# Nanobody mutations at an ArnR1-like winged helix-turn-helix site

A helical tyrosine, flanked by histidine, isoleucine and lysine side chains, marks the site studied here. The target is an ArnR1-like winged helix-turn-helix domain-containing protein from a Thermoplasmatales archaeon. All structures and outcomes are computed from predicted complexes, and none is measured.

Target: MIEEVAEDILLALLVHNVENKGGWVGKDYLRIKVNNDIDDALSFLEKNGFIEIKDENHLRITESGISYILDRV

Starting nanobody: QVKLQESGGGLVQPGGSLRLSCASSVPNFRNYDMGWYRQAPGKQRELVAGIFYDGLIYYADSVKGRFTISRDDAKNTVFLQMNSLTTEDTAVYYCNADYVGPDAGDMYWGQGTQVTVSS

In silico complex, binder last:
Amino acid sequence: MIEEVAEDILLALLVHNVENKGGWVGKDYLRIKVNNDIDDALSFLEKNGFIEIKDENHLRITESGISYILDRV
Amino acid sequence: QVKLQESGGGLVQPGGSLRLSCASSVPNFRNYDMGWYRQAPGKQRELVAGIFYDGLIYYADSVKGRFTISRDDAKNTVFLQMNSLTTEDTAVYYCNADYVGPDAGDMYWGQGTQVTVSS
């Protein structure tokens, strides 16, 4: 389900954000870590303002994304 | 100006081995996800092997068991050991460094090294 993939993405990005103090994450790393097709979930997350995308290939969780995933886990 | 320099490519017979090296001059080398990509004529570039900031290692299914990625942080170098090569492995191999640390950083590509597997 797209919602499950989106949550997996946000959790991976949240962990990275905490460990690297807001660093960017590569799209290939996310796809491998989540072990799924992530394109539709990334579109959903970007449209809702839960992630930022840079250079079409780098992603970072937003404050809204952090709030969203923390309410769901 | 050049941040990544590949070497070790060449012509090899099927079943042979090659070891690719990627020397890096990037600052904070340990904060980079390192990867080897390849591109055959008329095909899209594909990730062959990755060694990521958190210790995760990835291999494409087509090379799993035959290729080994490693890094030497003291030498700022990434290696790709390629064994049991086939003609399907013929491509230009590119080193990639993608910054994932907390500071501002960039992604870098090497110029590529040709690997040709032919009898």

Numbering is sequential along each chain, not by an antibody scheme. Initially, the nanobody's CDR2 gathers around target Tyr29, its CDR3 reaches target His16 and His58, and its framework Tyr37 hydrogen-bonds to target Asp28. Each design mutates the best nanobody so far, called the reference, and is compared with it.

## 1. D98N/P102D

D98N/P102D in CDR3 is predicted to be harmless but brings no gain, so the reference stays. Asn98 keeps the aspartate's hydrogen bond to target His58 and packs against it, suggesting that this bond needs no charge. Asp102, like the proline, only grazes the target.

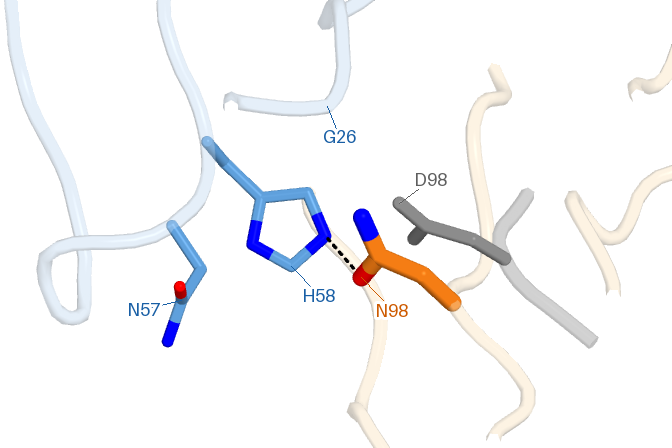
D98N near target Gly26, Asn57 and His58, with the old side chain gray, the new one orange and the target blue. Only one of the repeated predictions is pictured each time, with dashes for its possible hydrogen bonds; only those that persist from model to model count as bonds in the text.

## 2. Y99L/V100A/A104P

Y99L/V100A/A104P ranks worse and is dropped. Of these CDR3 residues, only Val100 has a firm contact in the reference, a backbone hydrogen bond to target His16. The mutant cannot be placed reliably; altered loop shape is a possible cause.

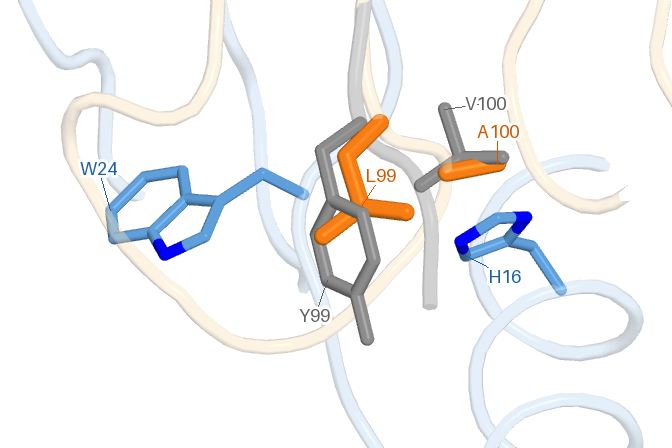
V100A and Y99L beside target His16 and Trp24.

## 3. F52Y

F52Y in CDR2 is predicted to improve binding and becomes the reference. Tyrosine lies against target Tyr29 and Ile32 just as phenylalanine does, preserving the aromatic packing. No new contact explains the gain from the hydroxyl.

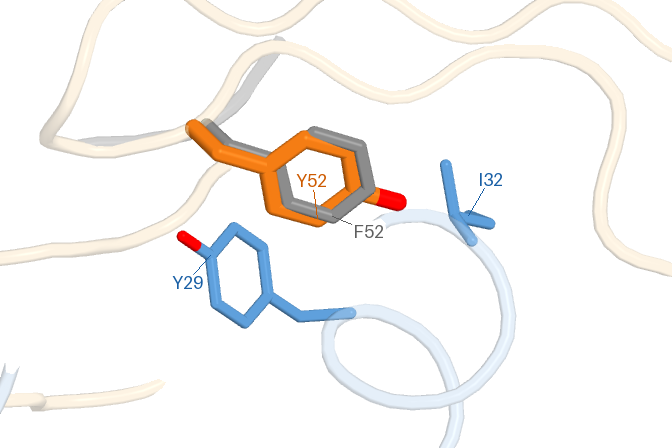
F52Y with target Tyr29 and Ile32.

## 4. Y53K

Y53K ranks better and is carried forward. In CDR2, Tyr53 packs against target His16, Asn20 and Tyr29 and hydrogen-bonds to Glu19. Lysine trades these for a hydrogen bond to target Asn20, against which binder Val100 now packs. Nearby target Glu19 may favor a positive charge, although no salt bridge appears.

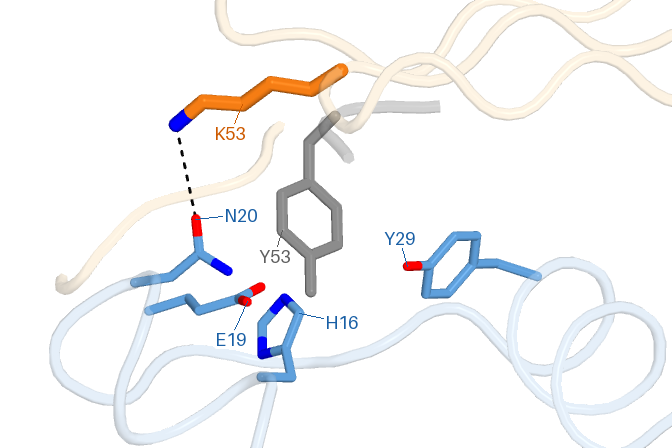
Y53K among target His16, Glu19, Asn20 and Tyr29.

## 5. G101Q

G101Q in CDR3 is expected to reduce affinity sharply and is rejected. Like glycine, glutamine only skims target Gly23 and Trp24, while binder Val100 loses its packing on target Asn20. In this background, the larger residue may shift the loop without making a contact of its own.

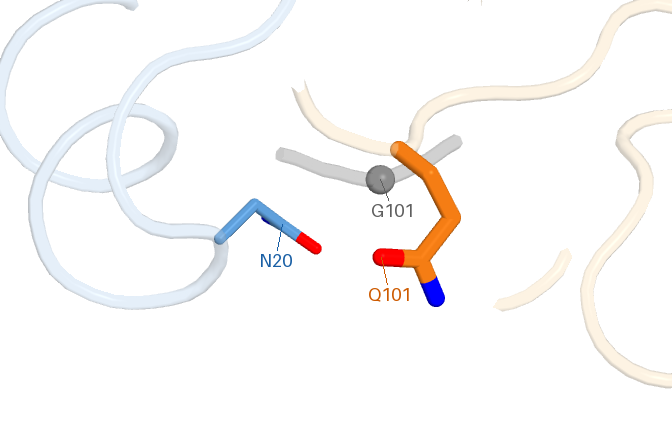
G101Q near target Asn20.

## 6. D54A

With D54A, the nanobody is far less likely to bind, by the model, and the reference stands. CDR2 Asp54 packs against and hydrogen-bonds to target Tyr29, and forms a salt bridge with Lys33. Alanine can supply neither polar interaction, which probably explains why no dependable complex emerges.

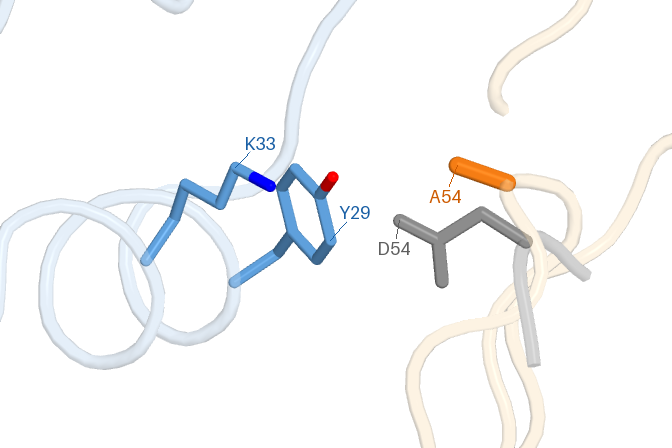
D54A facing target Tyr29 and Lys33.

## 7. Y52F/G101Q/M107E

Y52F/G101Q/M107E is predicted to impair binding and is not kept. Phe52 still rests on target Tyr29 and Ile32, CDR3 Glu107 replaces methionine against target His58, and Gln101 hydrogen-bonds to target Asn20. However, binder Leu56 and Val100 lose their packing on target Lys33 and Asn20, respectively. Undoing F52Y may contribute to the decline.

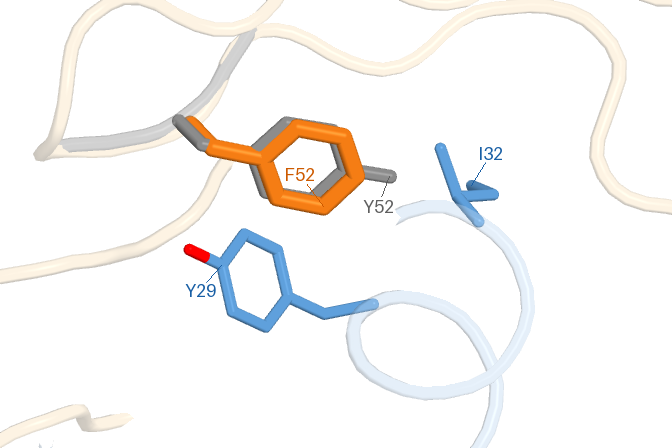
Y52F with target Tyr29 and Ile32.

## 8. K53Y/M107E

K53Y/M107E is expected to enhance affinity and becomes the reference. Tyr53 regains its broad packing and its hydrogen bond to target Glu19, and Glu107 lies against target His58, though binder Leu56 leaves target Lys33. This sequence differs from the lower-ranked design 3 only by M107E, which points to a benefit from glutamate.

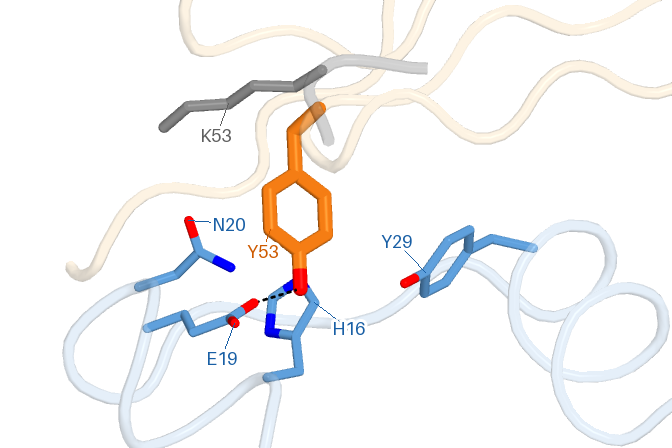
K53Y among target His16, Glu19, Asn20 and Tyr29.

## 9. Y52W/D98L/E107L

Y52W/D98L/E107L ranks far worse and is discarded. Trp52 retains the packing on target Tyr29 and Ile32. Leu98 packs on target Gly26 and His58 but cannot replace the aspartate's hydrogen bond, and Leu107 leaves His58. Binder Tyr53 loses target Glu19 and Asn20. New hydrogen bonds, from binder Tyr53 to target His16 and from the binder Tyr99 backbone to target His58, apparently do not compensate.

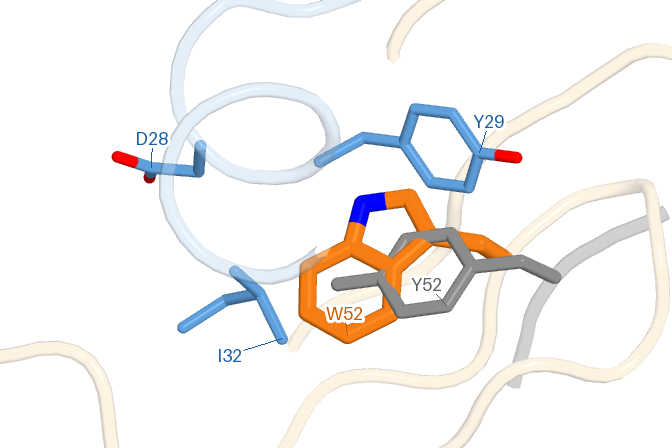
Y52W beside target Asp28, Tyr29 and Ile32.

## 10. E107Q

E107Q is predicted to be very harmful, so glutamate stays. Glutamine is similar in size but neutral, and hardly reaches target His58, against which glutamate packs. This suggests that charge matters here, although the glutamate forms no salt bridge.

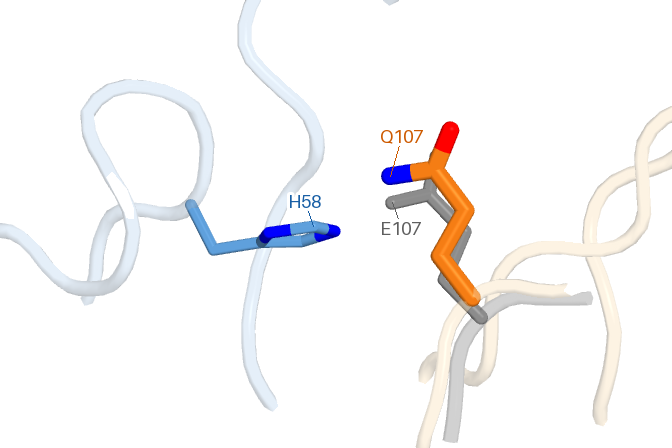
E107Q near target His58.

## 11. D54I/D98K/P102T

D54I/D98K/P102T is expected to reduce affinity greatly and is rejected. It removes the carboxylates that engage target Tyr29, Lys33 and His58, along with the proline resting on target Lys21, and yields no trustworthy placement. Design 6 suggests that losing binder Asp54 could be enough.

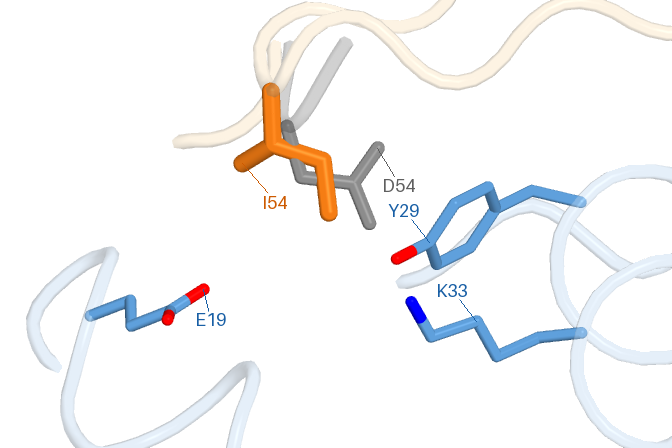
D54I, with the variant laid onto the reference pose, near target Glu19, Tyr29 and Lys33.

## 12. M34L/G101Q/A104G

M34L/G101Q/A104G makes the nanobody more likely to bind, by the model, and becomes the reference. Gln101 now packs on target Asn20, and binder Pro102 extends its contact from target Lys21 to Gly22 and Gly23. Positions 34 (CDR1) and 104 (CDR3) make no lasting target contact before or after. Given design 5, the effect of Gln101 seems to depend on its surroundings; Gly104 may help the loop settle, but no mutation is isolated.

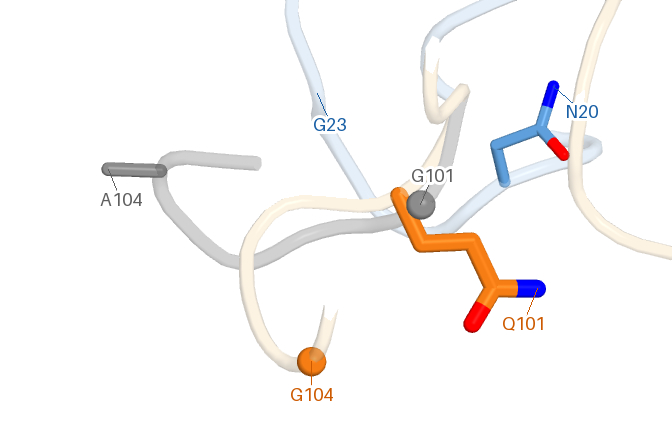
G101Q and A104G near target Asn20 and Gly23.

## 13. Y52E/P102A

Y52E/P102A ranks much worse and is dropped. Glutamate puts a charge where an aromatic ring covers target Tyr29 and Ile32, and alanine removes the rigid proline lying along target Lys21 to Gly23. Either loss could explain why the model finds no convincing pose.

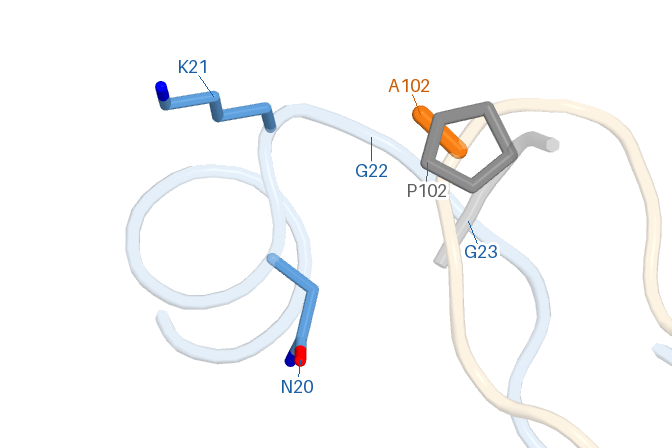
P102A beside target Asn20, Lys21, Gly22 and Gly23.

## 14. Y53P

Y53P is predicted to impair binding severely, leaving the reference unchanged. Proline keeps none of the tyrosine's contacts with target His16, Glu19, Asn20 and Tyr29. Binder Val100 and Gln101 also leave target Asn20, with Val100 moving onto target Trp24. Unlike tyrosine or lysine, proline has neither reach nor a polar tip, and may distort CDR2.

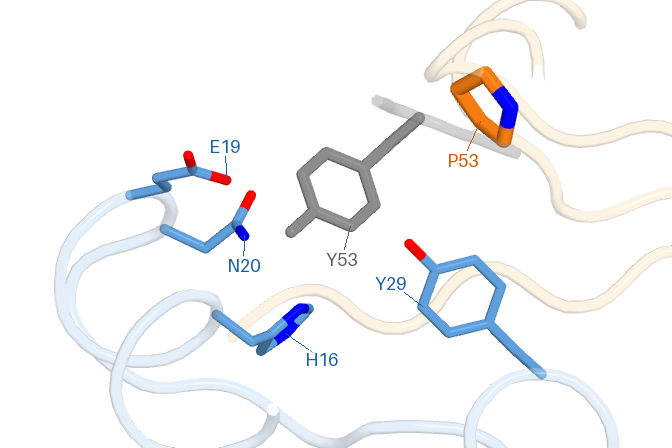
Y53P among target His16, Glu19, Asn20 and Tyr29.

## 15. L34M/Q101G/E107D

L34M/Q101G/E107D ranks worse and is not adopted. Met34 stays clear of the target, Gly101 gives up the packing on target Asn20, and binder Pro102 loses target Gly22 and Gly23. CDR3 seems to shift toward target His58, which now meets binder Asp107 and the Gly105 backbone. Binder Asp106 gains a salt bridge to target Lys54 but approaches the like-charged target Asp55.

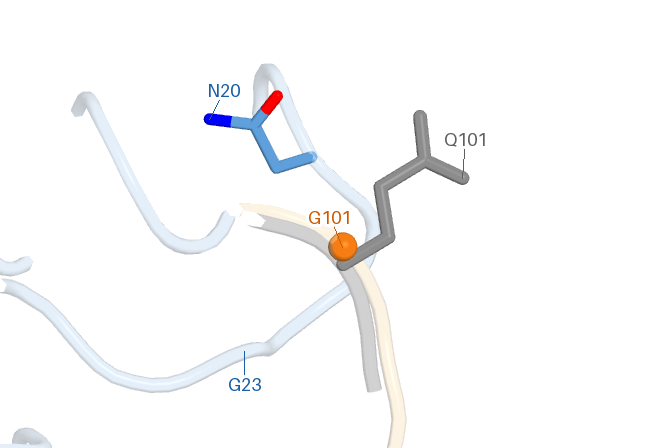
Q101G near target Asn20 and Gly23.

## 16. D33Y

D33Y in CDR1 is predicted to be strongly harmful and is rejected. Tyrosine packs on target Tyr29, which aspartate only brushes, but binder Tyr53 loses its packing on target His16, Glu19 and Asn20. The added ring probably crowds an existing contact.

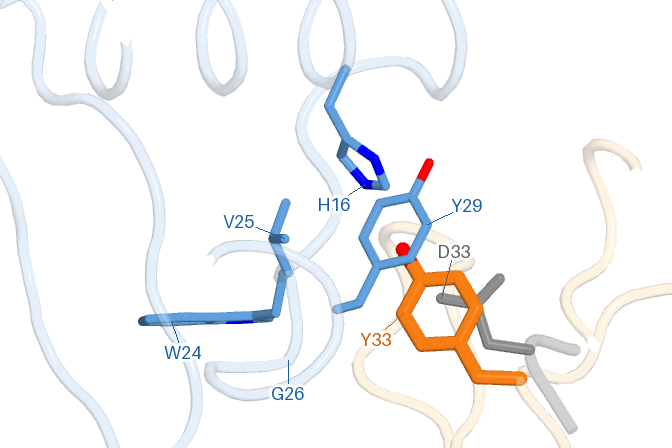
D33Y near target His16, Trp24, Val25, Gly26 and Tyr29.

## The final design and what the target favors

Design 12 is the best overall. It carries M34L/F52Y/G101Q/A104G/M107E, ranks far better than the start and has a confidently predicted interface.

Final nanobody: QVKLQESGGGLVQPGGSLRLSCASSVPNFRNYDLGWYRQAPGKQRELVAGIYYDGLIYYADSVKGRFTISRDDAKNTVFLQMNSLTTEDTAVYYCNADYVQPDGGDEYWGQGTQVTVSS

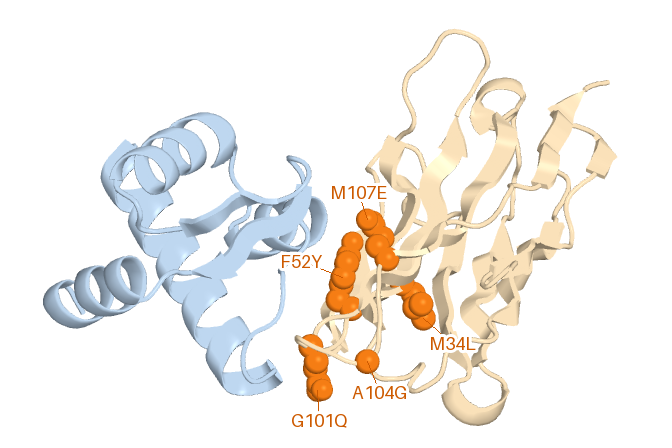
The final complex, with the target pale blue, the binder pale orange and side chains that differ from the start as orange spheres.

The predictions favor a CDR2 built around target Tyr29 and Ile32: tyrosine at binder position 52, a long, polar-tipped tyrosine or lysine at 53, and aspartate at 54 to pair with target Lys33. Binder Tyr37, Leu47, Leu56 and Tyr58 add contacts spanning target Asp28, Tyr29 and Ile32, but are never varied.

In CDR3, they favor a hydrogen-bonding residue at 98 for target His58, and glutamate at 107, although that side chain only grazes His58 in the final model. Val100, Gln101 and Pro102 cover the target's Asn20 to Gly23 stretch, with Gln101 favorable only alongside Leu34 and Gly104. The changes to avoid are nonpolar residues at 54, proline at 53, glutamine at 107 and a bulky ring at 33.